The target is an archaeal DUF86 domain-containing protein.

Target sequence: MVRDRIVRTKLQEIKENLTIVKKNLPETYEKFSKMGLVKDGIYKKIEFCIQNVIDICSILNADLELGLPADETAIIENITRHGIIDQNLSEKLKLMKGFRNILVHRYGNIHDKQAFTVINDNLGDFNQFIKEITHFLNENTVV

Starting minibinder: MEDAMDLLFDLLKEDPANRKFYLEEFLEKFKRYEKEEEAALASSSSSSSSSSSRRRRSPLLKLFIASIQEMLEEAEEENQ

All structures and outcomes here are computed predictions about the binding interface, not measurements.

## Mutant 1

Q: In the starting binder, the current lead, Met5 grazes the target's Ile102, and Phe64 rests on its Gly98 and Ile102. Is M5E+F64M a gain-of-affinity change?

A: No, predicted affinity falls sharply, and no reliable bound pose emerges. Losing the ring or placing a charge beside a nonpolar patch could each be responsible.

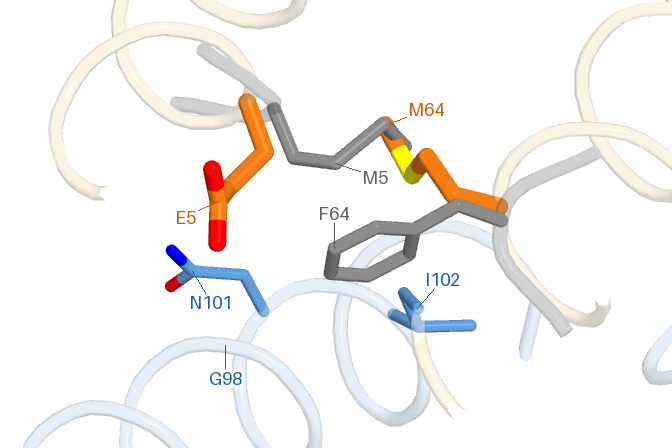
M5E+F64M near target Gly98, Asn101 and Ile102, with old side chains gray, new ones orange and target residues blue. The close-ups each come from a single predicted structure, whose polar contacts are dashed; the text counts only contacts that most of the models share.

## Mutant 2

Q: Binder Asp6 forms a salt bridge with target Lys97 and a hydrogen bond with Asn101, while Phe9 lies against the target's Asn101, Ile102 and His105. How does D6E+F9S rate for binding?

A: Very harmful, most likely. The model cannot place the binder with confidence. Glutamate keeps the charge, so shrinking a broad ring to serine is the likelier cause.

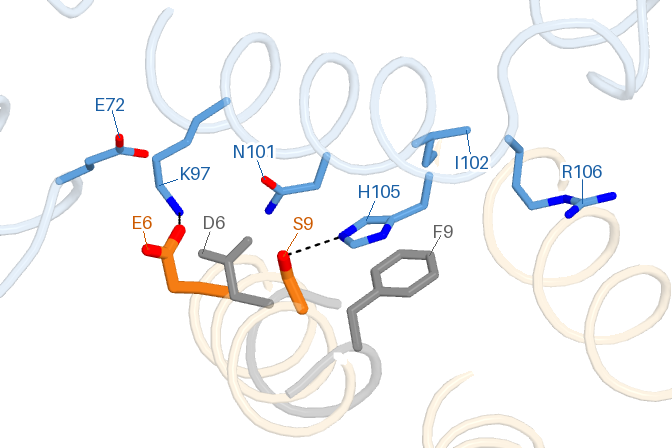
D6E+F9S near target Lys97, Asn101, Ile102 and His105.

## Mutant 3

Q: Binder Ser49, in a loop, has no steady contact. Arg56, in helix 3, bonds to target Asp125 and the Asp121 backbone but sits near the like-charged Lys92. Does S49E+R56F make the binder less sticky?

A: No, it is predicted to be far stickier and becomes the current lead. Phe56 nestles against target Leu95, Met96, Phe99, Val118 and Asn122, and binder Arg55 takes over the Asp121 hydrogen bond. Glu49 makes no lasting contact, so the gain probably comes from covering a greasy patch and relieving repulsion.

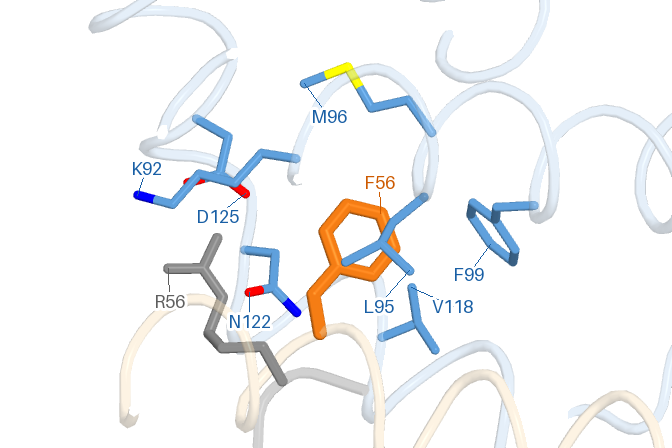
R56F among target Lys92, Leu95, Met96, Phe99, Val118 and Asn122.

## Mutant 4

Q: Binder Asp3 bonds to target Thr73 and Lys97, and Phe56 covers the patch around target Leu95. Is D3W+F56H a downgrade from the current lead?

A: Yes, a severe predicted downgrade, with no dependable pose. Tryptophan cannot make the salt bridge and histidine is polar for that patch, so either may be at fault.

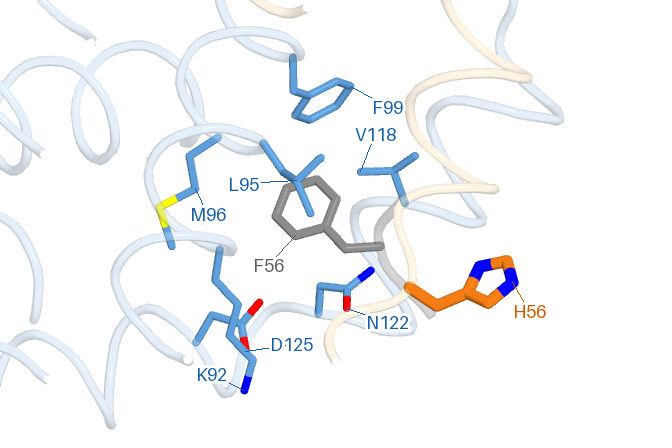
F56H, overlaid on the earlier pose, near target Leu95, Met96 and Phe99.

## Mutant 5

Q: Binder Phe56 sits on that same patch, and Ser67 just brushes target Ile102 and Arg106. Does F56W+S67A hold the target more firmly?

A: No, less firmly in the model. Trp56 keeps the old contacts, adds target Lys92 and hydrogen-bonds to Asp125, while Ala67 stays peripheral. Binder Arg57 loses target Leu95, perhaps displaced by the larger ring, but the contacts do not clearly explain the decline.

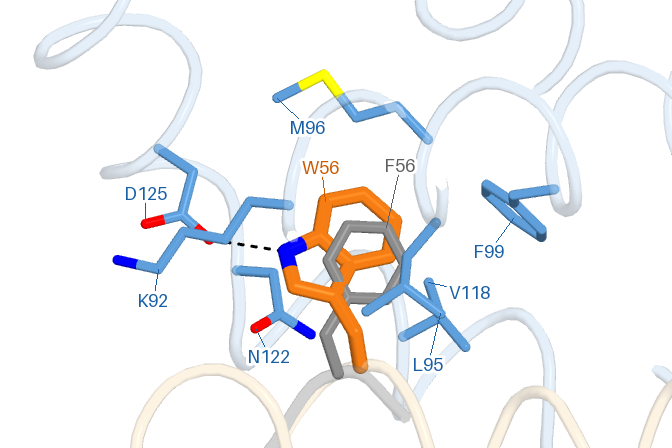
F56W near target Lys92, Leu95, Phe99 and Asp125.

## Mutant 6

Q: Binder Ser52 skims the target's Asn88, Lys92 and Asn122, and Leu60 presses on its Leu95 and Phe99. Does S52N+L60K gain affinity?

A: No, predicted affinity drops steeply and the pose becomes uncertain. Lysine on a hydrophobic surface is plausibly costly, though Asn52 may contribute.

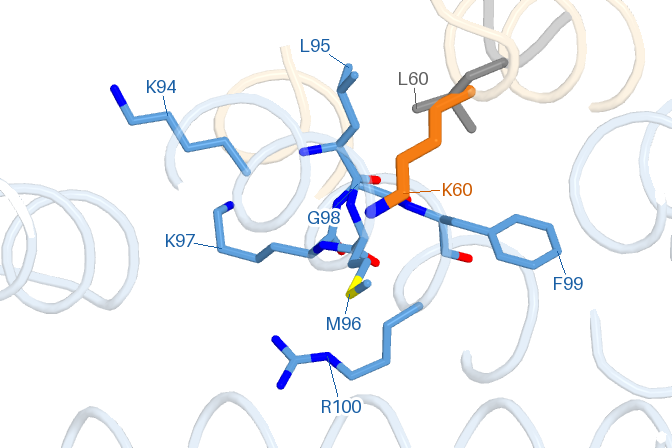
L60K, overlaid on the earlier pose, near target Leu95, Gly98 and Phe99.

## Mutant 7

Q: Binder Phe64 covers target Gly98 and Ile102, and Glu74 pairs with target Arg106. How does F64L+E74R rate?

A: Very harmful, by prediction. Leu64 reaches only Ile102, and Arg74 hydrogen-bonds to the target's Tyr107 backbone instead of pairing with Arg106. Binder Glu70 and Asp3 also lose their salt bridges. Both the charge reversal and the smaller side chain probably matter.

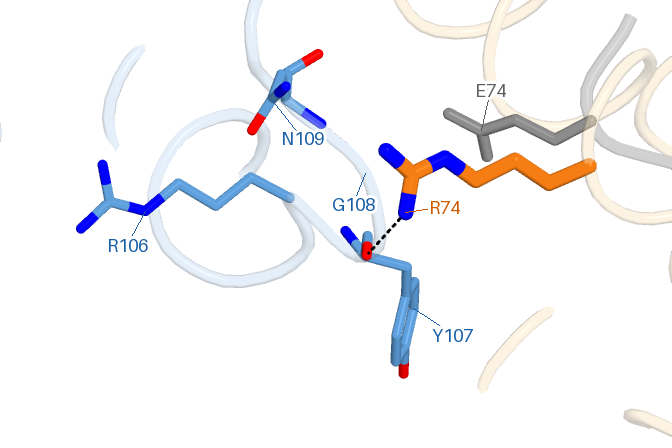
E74R near target Arg106 and Tyr107.

## Mutant 8

Q: Binder Asp3 holds target Thr73 and Lys97, while Arg55 hydrogen-bonds with target Asp121 and Asn122. Is D3T+R55Y less sticky?

A: Yes, it is expected to be much less sticky, and no convincing complex forms. Both mutants lacking Asp3 fare badly, suggesting that its charge matters, although neither isolates it.

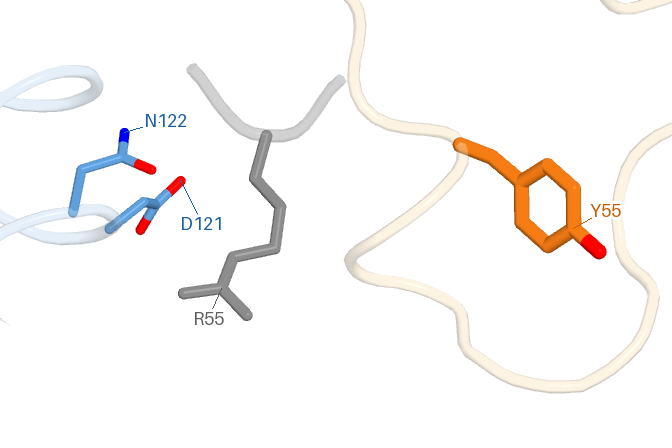
R55Y, overlaid on the earlier pose, near target Asp121 and Asn122.

## Mutant 9

Q: In helix 1, binder Glu2 touches target Lys94, and Asp6 bonds to target Lys97 and Asn101. Should E2P+D6E count as a downgrade?

A: No, it is a predicted upgrade and becomes the current lead. Pro2 contacts target Leu95 as well as Lys94. Glu6 keeps the salt bridge, though it loses the Asn101 bond and nears target Glu72. Proline suits the start of a helix and may add useful nonpolar contact. The result also points toward F9S as the problem in mutant 2.

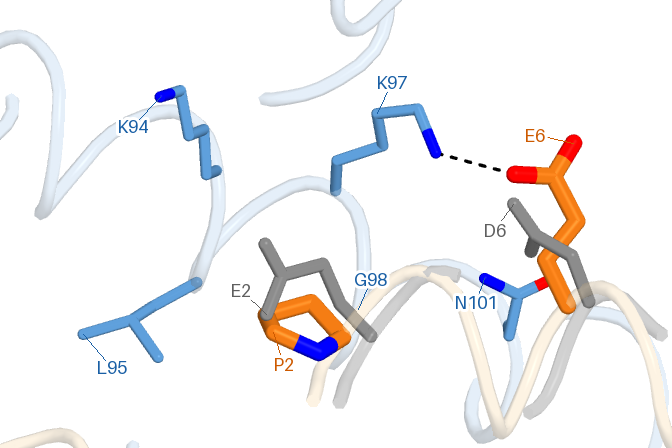
E2P+D6E near target Lys94, Leu95, Lys97 and Asn101.

## Mutant 10

Q: Binder Ser52 now hydrogen-bonds to target Lys92, and Lys62 leans on target Gln114. Does S52N+K62E bind more firmly than the current lead?

A: No, far less firmly by prediction, with no trustworthy pose. S52N has now appeared in two such mutants, so asparagine may fit poorly here, but this pair cannot settle it.

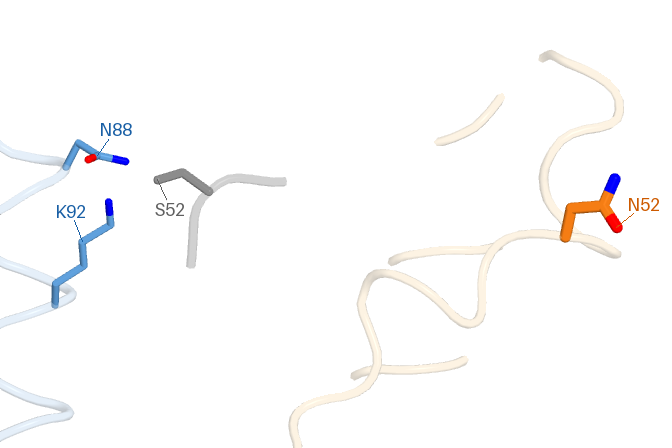
S52N, overlaid on the earlier pose, near target Asn88 and Lys92.

## Mutant 11

Q: Binder Pro59 rests on target Thr117 and Val118, and Ala66 on target His111. Is P59S+A66V a gain-of-affinity change?

A: Yes, predicted affinity improves, making this the current lead. The Ser59 backbone hydrogen-bonds to target Gln114, and Val66 stays on His111. Binder Arg57 gains a salt bridge to target Glu91, while Phe56 shifts from target Phe99 toward Lys92. Removing proline may let helix 3 settle better, and valine offers more surface, but their shares are unknown.

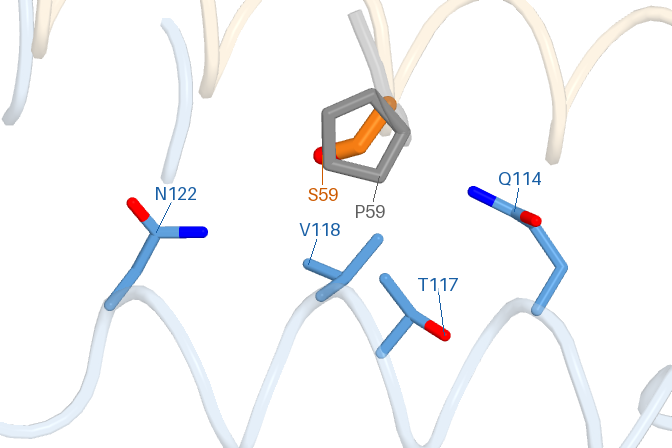
P59S near target Gln114, Thr117 and Val118.

## Mutant 12

Q: Binder Ser59 bonds through its backbone to target Gln114, and Met71 lies along target Arg106. How does S59I+M71E rate?

A: Very harmful, most likely. Ile59 contacts target Thr117 and Val118 instead of Gln114, and Glu71 forms a salt bridge with Arg106. The Asp3 bridge from binder to target Lys97 disappears. Bulk at position 59 may shift the binder, and the new ion pair may not repay methionine's lost packing.

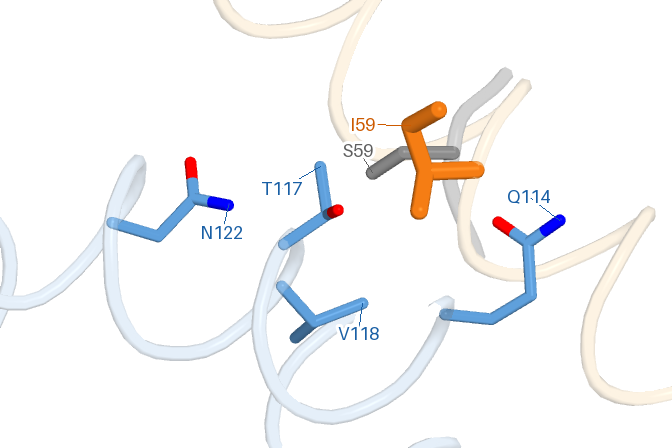
S59I near target Gln114, Thr117 and Val118.

## Mutant 13

Q: Binder Arg55 now has no steady partner, and Ser67 barely reaches target Ile102 and Arg106. Does R55K+S67T make the binder less sticky?

A: No, it is about equally sticky in the model, and the current lead stays. Lys55 is also unengaged. Thr67 settles against both target residues, but one added methyl group apparently contributes little.

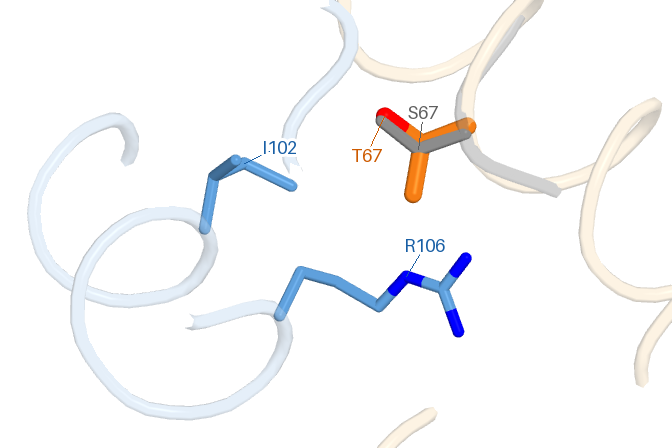
S67T beside target Ile102 and Arg106.

## Mutant 14

Q: Binder Lys13 has no consistent contact, and Ser67 only skirts target Ile102 and Arg106. Is K13E+S67T a downgrade?

A: No, essentially a lateral move by prediction, and it is not kept. Thr67 makes the same contacts as in mutant 13. Glu13 stays clear of the target, which probably explains why reversing its charge is tolerated.

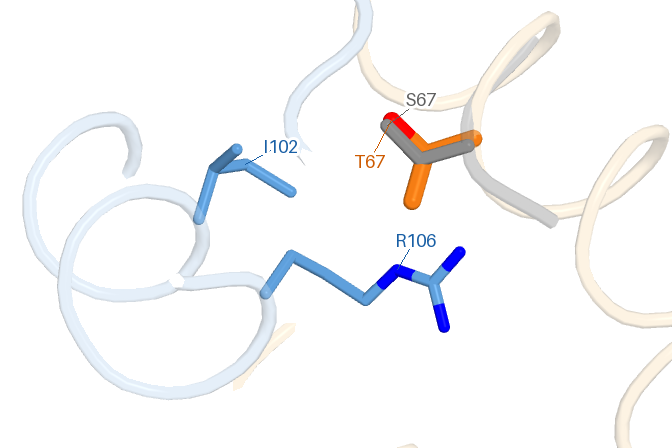
S67T with target Ile102 and Arg106.

## Mutant 15

Q: Binder Lys13 is unengaged, while Lys62 touches target Gln114. Does K13E+K62E hold the target more firmly?

A: No, about as firmly in the model, so the current lead stands. Glu13 remains free and Glu62 still touches Gln114, a neutral partner that seems to accept either charge. This strengthens the suspicion against S52N in mutant 10.

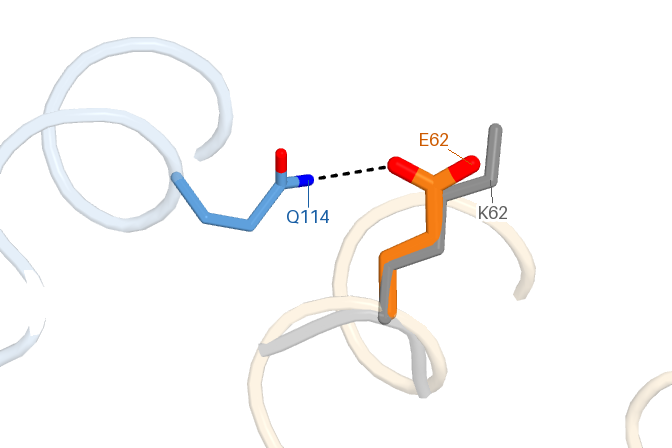
K62E beside target Gln114.

## Mutant 16

Q: Binder Ser50, in the loop, grazes target Asn88 and Lys92. Arg57 pairs with target Glu91 and rests on Leu95. Does S50R+R57L gain affinity?

A: No, predicted affinity is essentially unchanged, and neither mutation is kept. Arg50 only brushes Asn88, and Leu57 retains Leu95. The salt bridge seems dispensable, though its loss may be offset because binder Glu49 no longer sits near the like-charged Glu91.

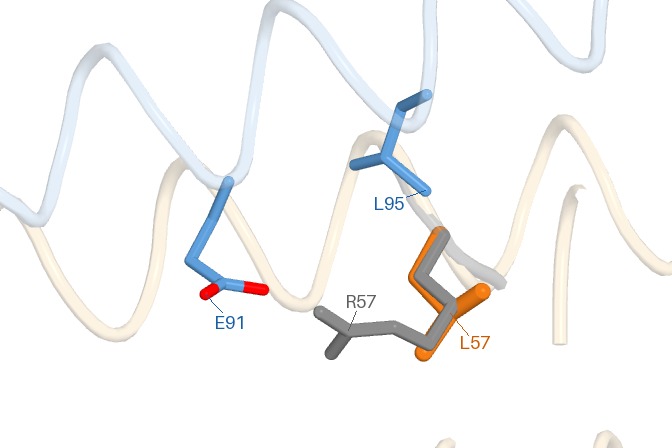
R57L near target Glu91 and Leu95.

## Mutant 17

Q: Binder Glu6 pairs with target Lys97, and Leu60 covers target Leu95, Gly98 and Phe99. How does E6S+L60V rate?

A: Harmful, most likely. Ser6 trades the salt bridge for a hydrogen bond to target Asn101. Val60 touches target Leu95 and Val118 but misses Gly98 and Phe99, and binder Pro2 loses its contacts. Both side chains may be too short for their former partners.

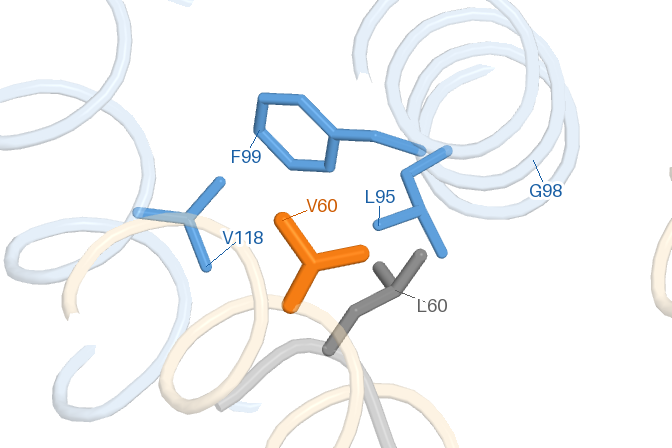
L60V near target Leu95, Gly98, Phe99 and Val118.

## Mutant 18

Q: Binder Val66 sits on target His111, and Ser67 lightly touches target Ile102 and Arg106. Is V66A+S67N less sticky?

A: Yes, it is predicted to be less sticky. Ala66 keeps His111, and Asn67 hydrogen-bonds to Arg106 and the His111 backbone. However, binder Ser59 and Lys62 both lose target Gln114. The new bonds may pull helix 3 out of position, or valine's bulk may be missed.

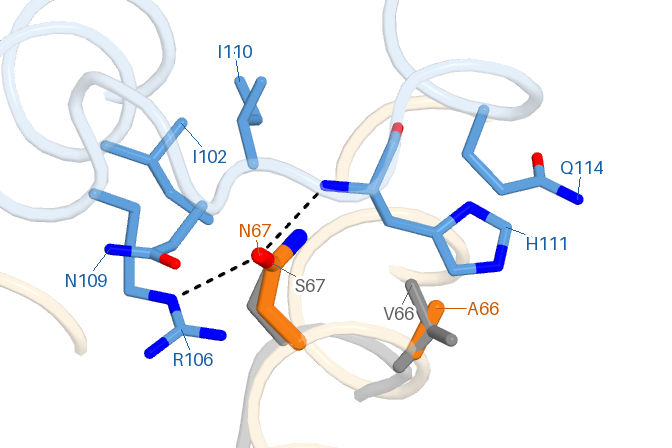
V66A+S67N near target Ile102, Arg106, His111 and Gln114.

## Mutant 19

Q: Binder Leu63 fits among target Phe99, Ile102, Gln114 and Ala115, and Val66 touches target His111. Is L63Y+V66Q a downgrade from the current lead?

A: Yes, a large predicted downgrade. Tyr63 leaves Phe99 and Ala115 for target Ile110 and His111, hydrogen-bonding to the latter's backbone. Gln66 stays on His111, while helix 1 contacts rearrange. Tyrosine is probably too large for leucine's niche, though glutamine may add to the loss.

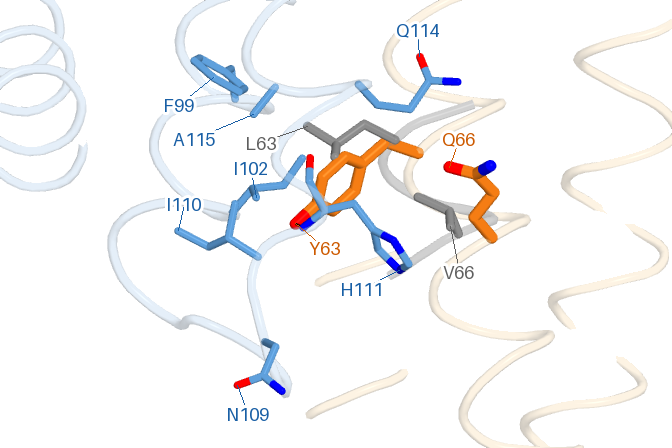
L63Y+V66Q near target Phe99, Ile102, His111 and Ala115.

## What the predictions favor

The best design is mutant 11, which carries E2P+D6E+S49E+R56F+P59S+A66V. It has a confidently modelled interface and is predicted to bind far better than the start.

Final sequence: MPDAMELLFDLLKEDPANRKFYLEEFLEKFKRYEKEEEAALASSSSSSESSSSRRFRSSLLKLFIVSIQEMLEEAEEENQ

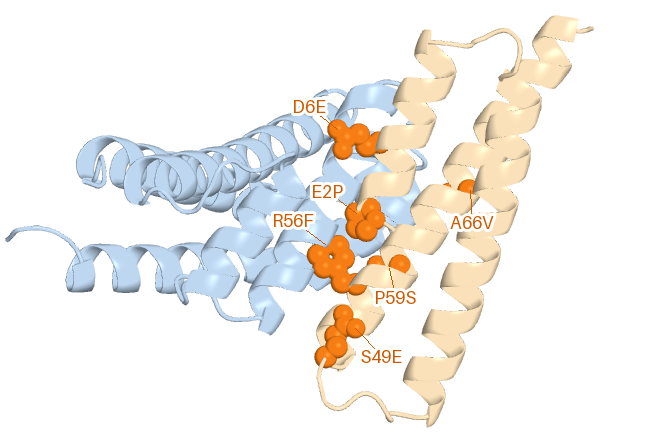
The final complex, with the target pale blue, the binder pale orange and side chains that differ from the start as orange spheres.

The predictions favor a nonpolar core against the target's Leu95, Met96, Gly98, Phe99 and Ile102. Binder helix 3 supplies it through Phe56, Leu60, Leu63 and Phe64, with Phe9 from helix 1 alongside, at target Asn101 and His105. Fit appears to matter, since mutants with larger, smaller or more polar residues at these positions all fare worse, although always with a second mutation present.

Around that core, the models favor acidic binder residues at 3 and 6 for target Lys97, and at 74 for target Arg106. The best design also has proline at 2, serine at 52 and 59, valine at 66 and methionine at 71. Binder positions 13, 50, 55, 57, 62 and 67 tolerate at least some substitutions.

The changes to avoid, by these predictions, are charge in the core, loss of those acidic residues, asparagine at 52 and probably bulk at 59. A new hydrogen bond or salt bridge is not enough when it comes at the expense of existing contacts.